The starting design was a nanobody that lay against its target with all three of its binding loops, the long CDR3 making most of the contact. The target was the proteolytic subunit of the ATP-dependent Clp protease from Xanthomonadaceae.

Target sequence: MKTLAILLALLASSGSAPAPQFRIAPIERLGHFMVLGRITDGFEEELRRKIAENPKIKRVYIESPGGLTLEAKGAARLLNEHSIAVRVAGKCASACVHLWAAADHRELTSSARLGLHAGRPRKEAPGPLELVAAPARQKISDDMLRHAGFSESLIAKARQIPHKSILWLTPADLSAAGVRFTLIEPAT

Starting nanobody: EVQLVESGGGVVQPGGSLRLSCAASGFEIIFSNMYWYRQAAGIERELIASINLFGGTTYVDSVKGRFTISRDNSENTMYLQMNSLRAEDTGLYYCAAFPSLTASFDSPPRLYWGQGTLVTVSS

Predicted complex (target, then binder):
């Protein structure tokens, strides 16, 4: 199934908060949430609201360059609590992959591309708090990957990818690496 | 710019050996799925050997035990060692690569092809 194009009609910034860099759109006819964009502050909260408003939807279809590790972790926990599957058919990188890996019900189509790279240092040398926080975030993301069966060697390889680069994995690559998921054939 | 350049093809007698090379530039072969394809006259190009991101190899039955795919990361070059060559091995040999490492979320990887190198196993 290809990612649906969604007409953008409605995000207006408010005077005090920037517009979110993600969208969560219920597509009730198809039984999916479409999740697009960066996993930024407020992502778990908005997902919780959308789930409450659409209790019959049991699948998320996500395309995302990643974002905040703690939002991804919270989102995965929330989806698991509601038995909601996570499907990738397009591009899913960084914290998006962590979210998918931490899901109990993981789905990929043949067109899925999962992207790994190291957690970034900030734009400049990290300060003392970041020297502690960065390893903790790395452990959280590694544990999320382990949940899906990512091997220690693949996790270590991902840490060696420069932040500006992405190592893309196909469903065949993931299967060869021992990652567990359901392969979904395209809809007819 | 991604480039793949095959070499090492030639004329060899049945039972002989050749080593094909595929020199890669514009990407790192260690972060790539790499392939050898063969095309005989009147036949579609067929996959004959592969080496994946993790060093795992596959071969079609017709070449198992005779052909060995390998790579040399220091030379950024993939090889196909072909032993016990048969007349049916005659054809154009192509390397192909799927460079999995890209610089951008918006530029997903794609498959690249070499120009091919001719292997003739003379009767």

All structures and effects were computed rather than measured, by comparing how the predicted interfaces scored. Residues are numbered sequentially along each chain, without an antibody numbering scheme.

In CDR3, S100 and T102 paired backbone to backbone with target W168 and I166, while L101 rested on target I161, S165 and L167. Binder F98 and P109 leaned on target T170 and W168, respectively. Binder F105 sat among target S64, P65, K91, A93 and W168, and its neighbour D106 formed a salt bridge with that lysine.

From CDR1, F31 covered target K157, I161 and L167, and N33 hydrogen-bonded to target D173. From CDR2, L53 lay against the same aspartate, and F54 against target L154 and A177. Each trial made one edit to the best design so far, the incumbent.

Trial 1 changed T to V at position 102 in CDR3 and was predicted to destabilize the complex. Besides its backbone pairing with target I166, the threonine had both touched and hydrogen-bonded to target W168. Valine has nearly the same shape, with a methyl in place of the hydroxyl, yet the variant had no reliable pose. That suggested the hydroxyl mattered.

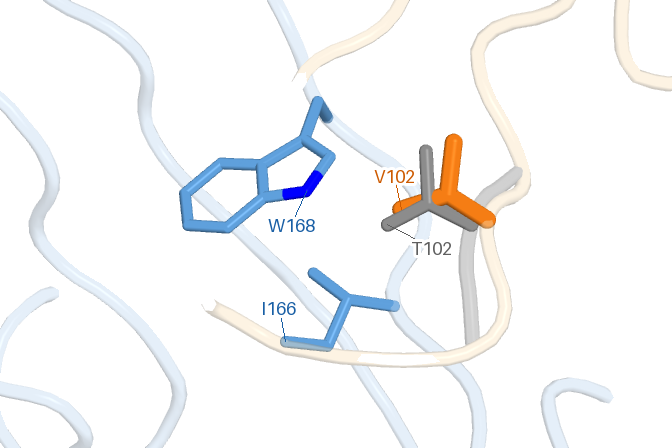
T to V at position 102, with the old side chain in gray, the new one in orange, and target I166 and W168 in blue. These views use one predicted model apiece and draw its polar contacts as dashes; the text goes by what most predictions agree on, which may be fewer bonds.

In trial 2, F to H at position 98, the prediction was a less stable complex. This CDR3 phenylalanine had rested against target T170. Histidine's smaller, more polar ring may have been a poor substitute there, although the variant could not be placed firmly enough to tell.

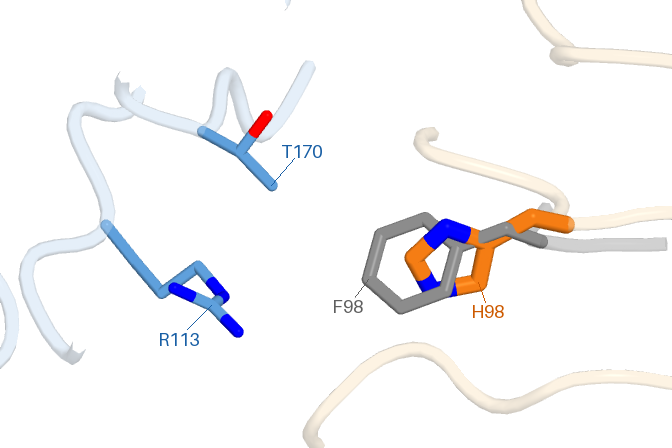
F to H at position 98, beside target R113 and T170.

Trial 3 moved to CDR2 with L to V at position 53, an edit predicted to destabilize the complex. Leucine had reached D173 on a target helix. The valine variant's position was uncertain, but a shorter side chain that branches next to the backbone might not fill the same space.

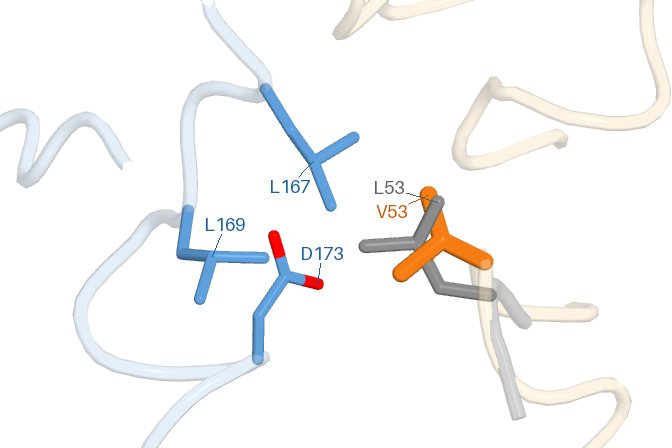
L to V at position 53, with target L167, L169 and D173.

Changing F to L at position 105, in trial 4, lowered the predicted stability of the complex. The CDR3 ring had touched target S64, P65, K91, A93 and W168, bridging parts of the chain far apart in sequence. No convincing arrangement emerged with leucine, which is hydrophobic too but lacks the broad, flat face that this patch may prefer.

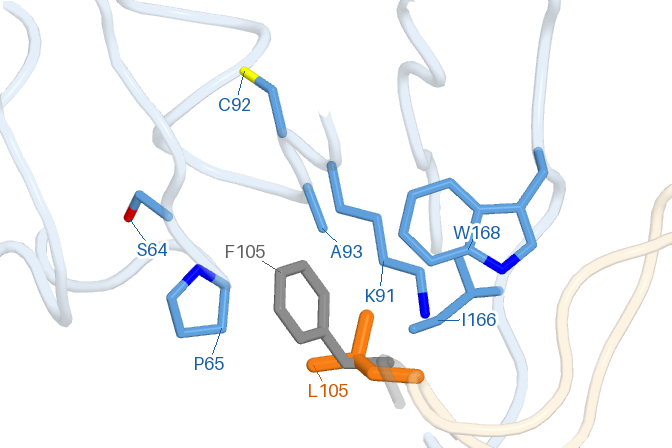
F to L at position 105, among target S64, P65, K91, A93 and W168.

Trial 5 changed P to D at position 108 in CDR3 and was predicted to stabilize the complex. Proline had only grazed target K91 and W168, whereas aspartate formed a salt bridge with K91. A negative charge within reach of that lysine plausibly put an underused position to work. Elsewhere, the backbones of binder I30 and L53 gained hydrogen bonds to target K157, so the benefit may have extended beyond the new charge pair. This design became the incumbent.

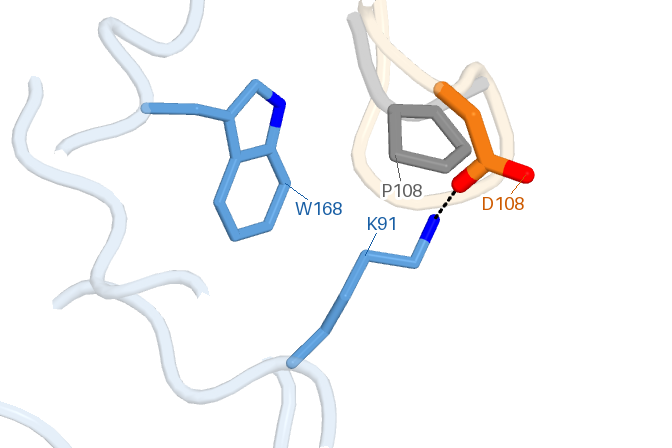
P to D at position 108, next to target K91 and W168.

With A to P at position 103, trial 6 left the predicted stability about the same. Both residues merely brushed K164 and S165 in a target loop. This CDR3 position apparently tolerated proline's constrained backbone without profiting from it, and the incumbent kept its alanine.

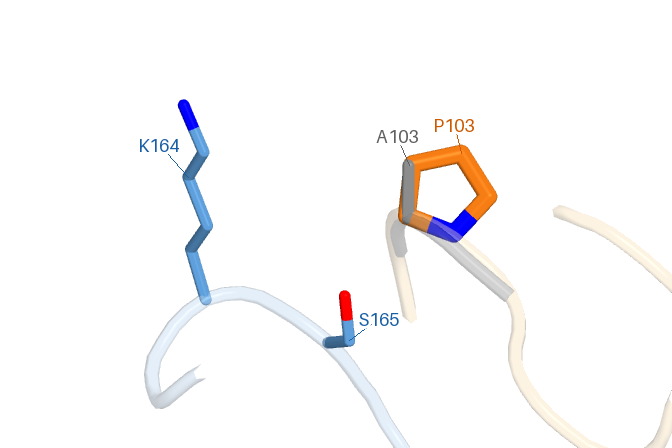
A to P at position 103, near target K164 and S165.

Trial 7 repeated T to V at position 102, now alongside D108, and was predicted to destabilize the complex greatly. Threonine had retained its contacts with target I166 and W168 in the incumbent, and valine again left the binder without a dependable placement. The added salt bridge evidently did not make this threonine dispensable.

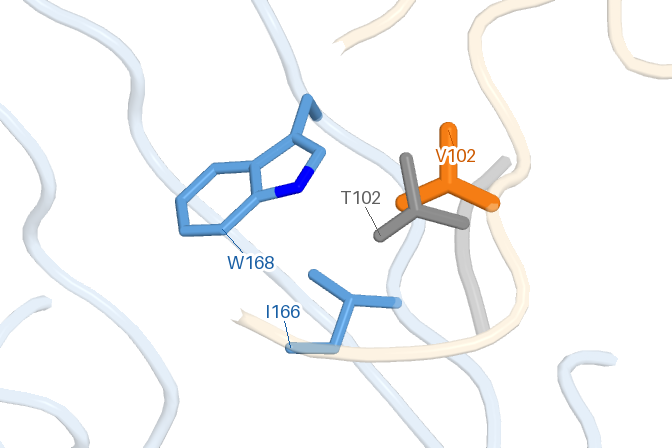
T to V at position 102 in the D108 design, with target I166 and W168.

For L to H at position 53, in trial 8, the predicted destabilization was large. The incumbent's leucine lay against target D173 while its backbone hydrogen-bonded to target K157. Histidine can in principle bond to an aspartate, but no trustworthy pose supported that here. Its rigid, polar ring may have fitted the space badly.

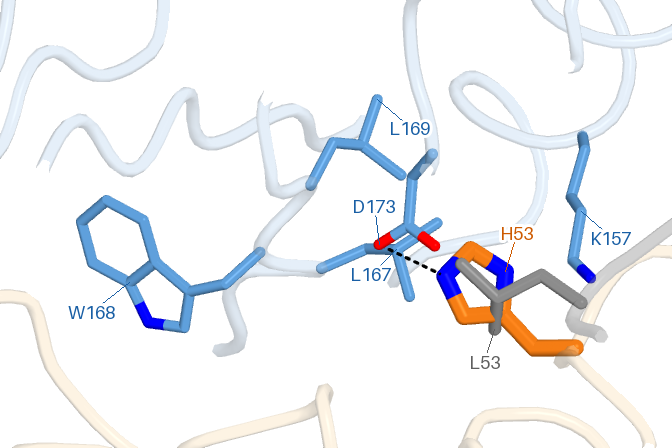
L to H at position 53, with target K157, L167, W168, L169 and D173.

Trial 9, L to I at position 53, was predicted to make the complex less stable. Isoleucine matches leucine in size and is similarly hydrophobic but, like valine, branches close to the backbone. Its contacts could not be established. Still, the result hinted that sitting against target D173 depended on leucine's particular shape.

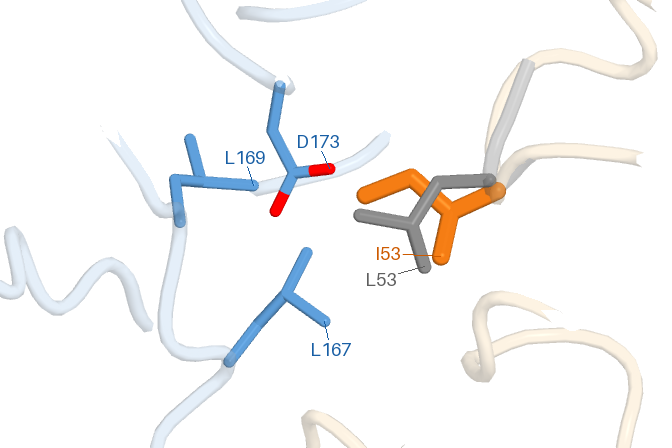
L to I at position 53, alongside target L167, L169 and D173.

Trial 10 swapped S to W at position 100 in CDR3, and the predicted stability fell sharply. Serine's backbone had paired with W168 on a target strand, an arrangement that holds the two chains close together. Tryptophan's bulky double ring may have been incompatible with that approach, though the modelled pose was too uncertain to show it.

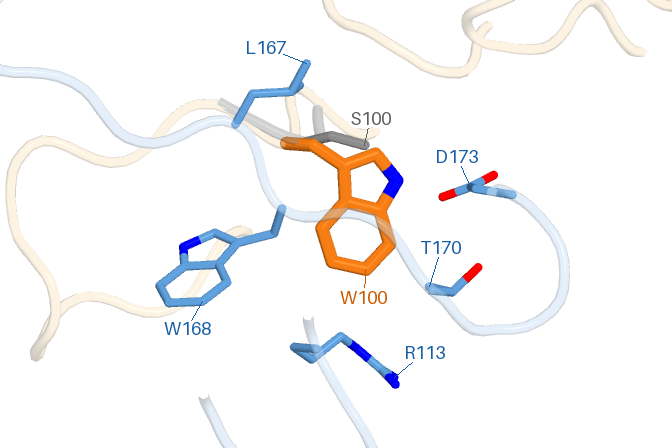
S to W at position 100, with target R113, L167, W168, T170 and D173.

In trial 11, F to D at position 54 in CDR2 was predicted to destabilize the complex. Phenylalanine had spread across a helical surface formed by target L154, K157, D173 and A177. Aspartate made only glancing contact with target S151, S153, L154 and A177. The likely cost was the loss of hydrophobic cover, which a short, charged side chain cannot supply.

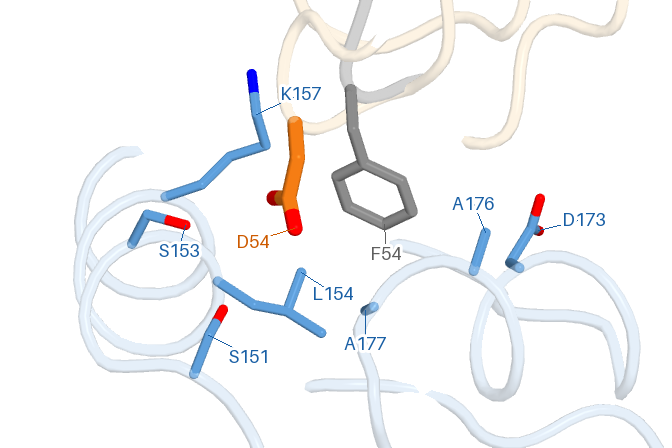
F to D at position 54, with target S151, S153, L154, K157, D173 and A177.

Trial 12 changed L to W at position 53 and brought a severe predicted destabilization. Where leucine had fitted against target D173, with its backbone bonded to target K157, tryptophan yielded no settled pose. Crowding was a reasonable guess. Smaller, equal-sized and aromatic replacements had all fared worse, pointing to a site selective for shape.

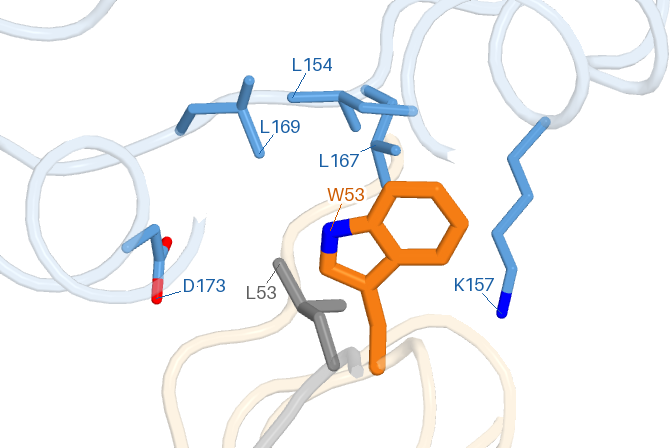
L to W at position 53, among target L154, K157, L167, L169 and D173.

F to N at position 54, the edit in trial 13, was predicted to destabilize the complex strongly. The ring that had covered target L154 and A177 was gone, and the variant could not be positioned with confidence. Because asparagine is neutral, aspartate's charge was unlikely to be the whole problem in trial 11. Both edits put a small polar group in place of a large nonpolar one, though the contacts did not explain why asparagine fared worse.

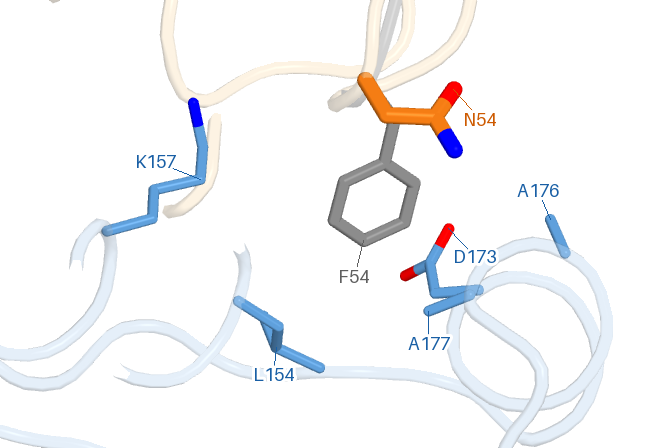
F to N at position 54, laid onto the earlier design's pose, with target L154, K157, D173, A176 and A177.

Trial 14 changed T to W at position 102, with a steep drop in the complex's predicted stability. Threonine had tucked against target W168 beside its backbone link to target I166. Two tryptophans can stack, but no credible pose appeared here. Together with the valine trials, this suggested a need for both compactness and a well-placed hydrogen-bonding group.

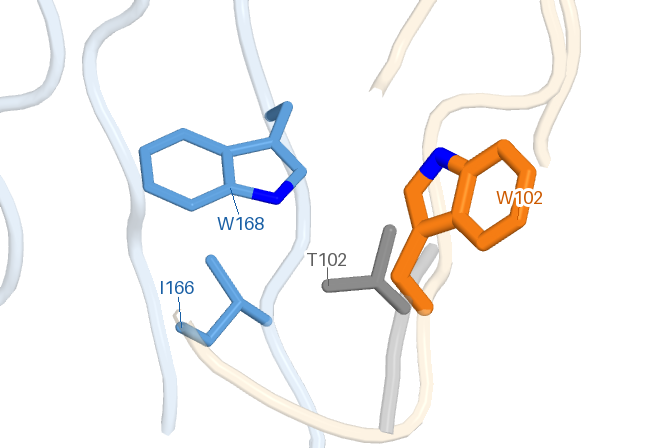
T to W at position 102, beside target I166 and W168.

In trial 15, S to Q at position 100 was predicted to stabilize the complex greatly. Glutamine kept the backbone pairing with target W168 and added hydrogen bonds to that residue's backbone and to target D173. Its slim, flexible side chain ends in an amide that can both donate and accept, which probably let it link the target's strand and helix where tryptophan had not suited.

The surroundings shifted too: binder F98 regained the contact with target T170 seen in the starting design, while binder L53 ceased to rest on target D173. The design carrying Q100 and D108 became the incumbent.

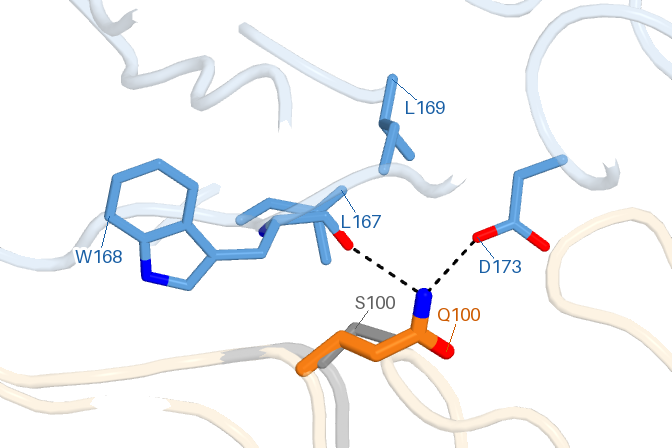
S to Q at position 100, with target L167, W168, L169 and D173.

Trial 16 changed F to M at position 105, and the complex was predicted to lose stability. Methionine preserved the backbone hydrogen bond to target K91 and the packing against target P65, K91, A93 and W168, trading target S64 for I166. Farther away, binder F54 lost contact with target D173, and binder F98 with target T170. As with leucine, being hydrophobic seemed insufficient, and the rigid ring may have helped seat the whole binder.

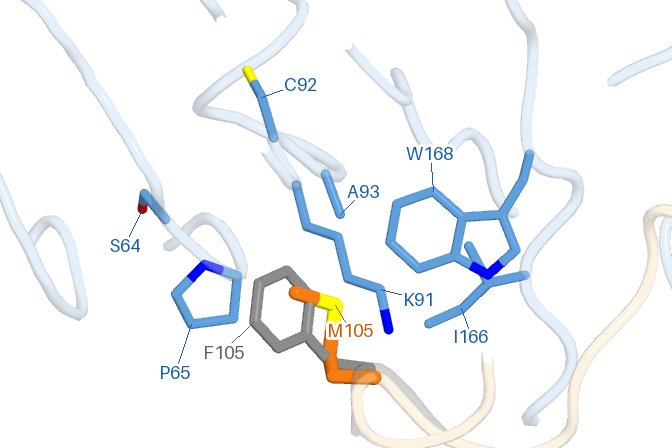
F to M at position 105, among target S64, P65, K91, A93, I166 and W168.

L to Y at position 101 in CDR3, tested in trial 17, was predicted to destabilize the complex severely. The incumbent's leucine nestled against target P162, S165 and L167. Tyrosine kept only S165, and binder F98 also lost its contact with target T170. The longer, polar-tipped ring apparently could not settle into the largely nonpolar spot that leucine occupied.

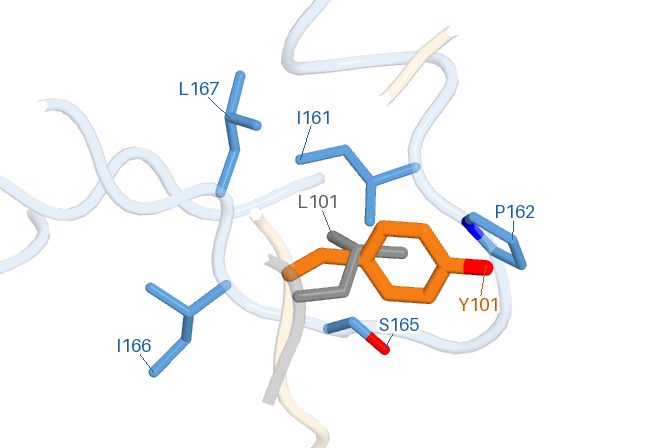
L to Y at position 101, with target I161, P162, S165, I166 and L167.

The best design overall was the incumbent from trial 15, combining P to D at position 108 with S to Q at position 100. It was predicted to form a far more stable complex than the starting design, with moderate confidence in the modelled interface.

Final nanobody: EVQLVESGGGVVQPGGSLRLSCAASGFEIIFSNMYWYRQAAGIERELIASINLFGGTTYVDSVKGRFTISRDNSENTMYLQMNSLRAEDTGLYYCAAFPQLTASFDSDPRLYWGQGTLVTVSS

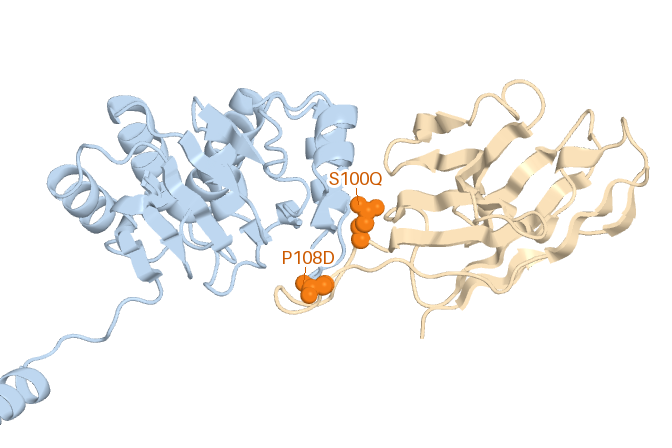
The whole final complex, with the target in pale blue, the binder in pale orange, and the changed side chains Q100 and D108 as orange spheres.

For this target, the predictions favored a CDR3 that paired its backbone with target I166 and W168 and surrounded that pairing with closely fitted side chains. That meant glutamine at binder position 100 to reach target D173, leucine at 101 against target P162 and L167, and threonine at 102 to hydrogen-bond with target W168. Around target K91, they favored an aromatic ring at binder position 105 and a negative charge at 108. In CDR2, they preferred leucine at 53, finally resting on target K157, and phenylalanine at 54 over target L154 and A177. Phenylalanine also outdid histidine at binder position 98, next to target T170. Binder I30, F31, N33 and P109 contributed contacts but were never varied.

The edits to avoid, by the same predictions, were large rings at binder positions 53 and 100 to 102, small polar residues at 54, and even mild-looking swaps that removed the hydroxyl at 102, moved the branch at 53 or gave up the ring at 105. Both predicted gains came from giving a charged target residue a new polar partner while keeping the main hydrophobic side chains in place.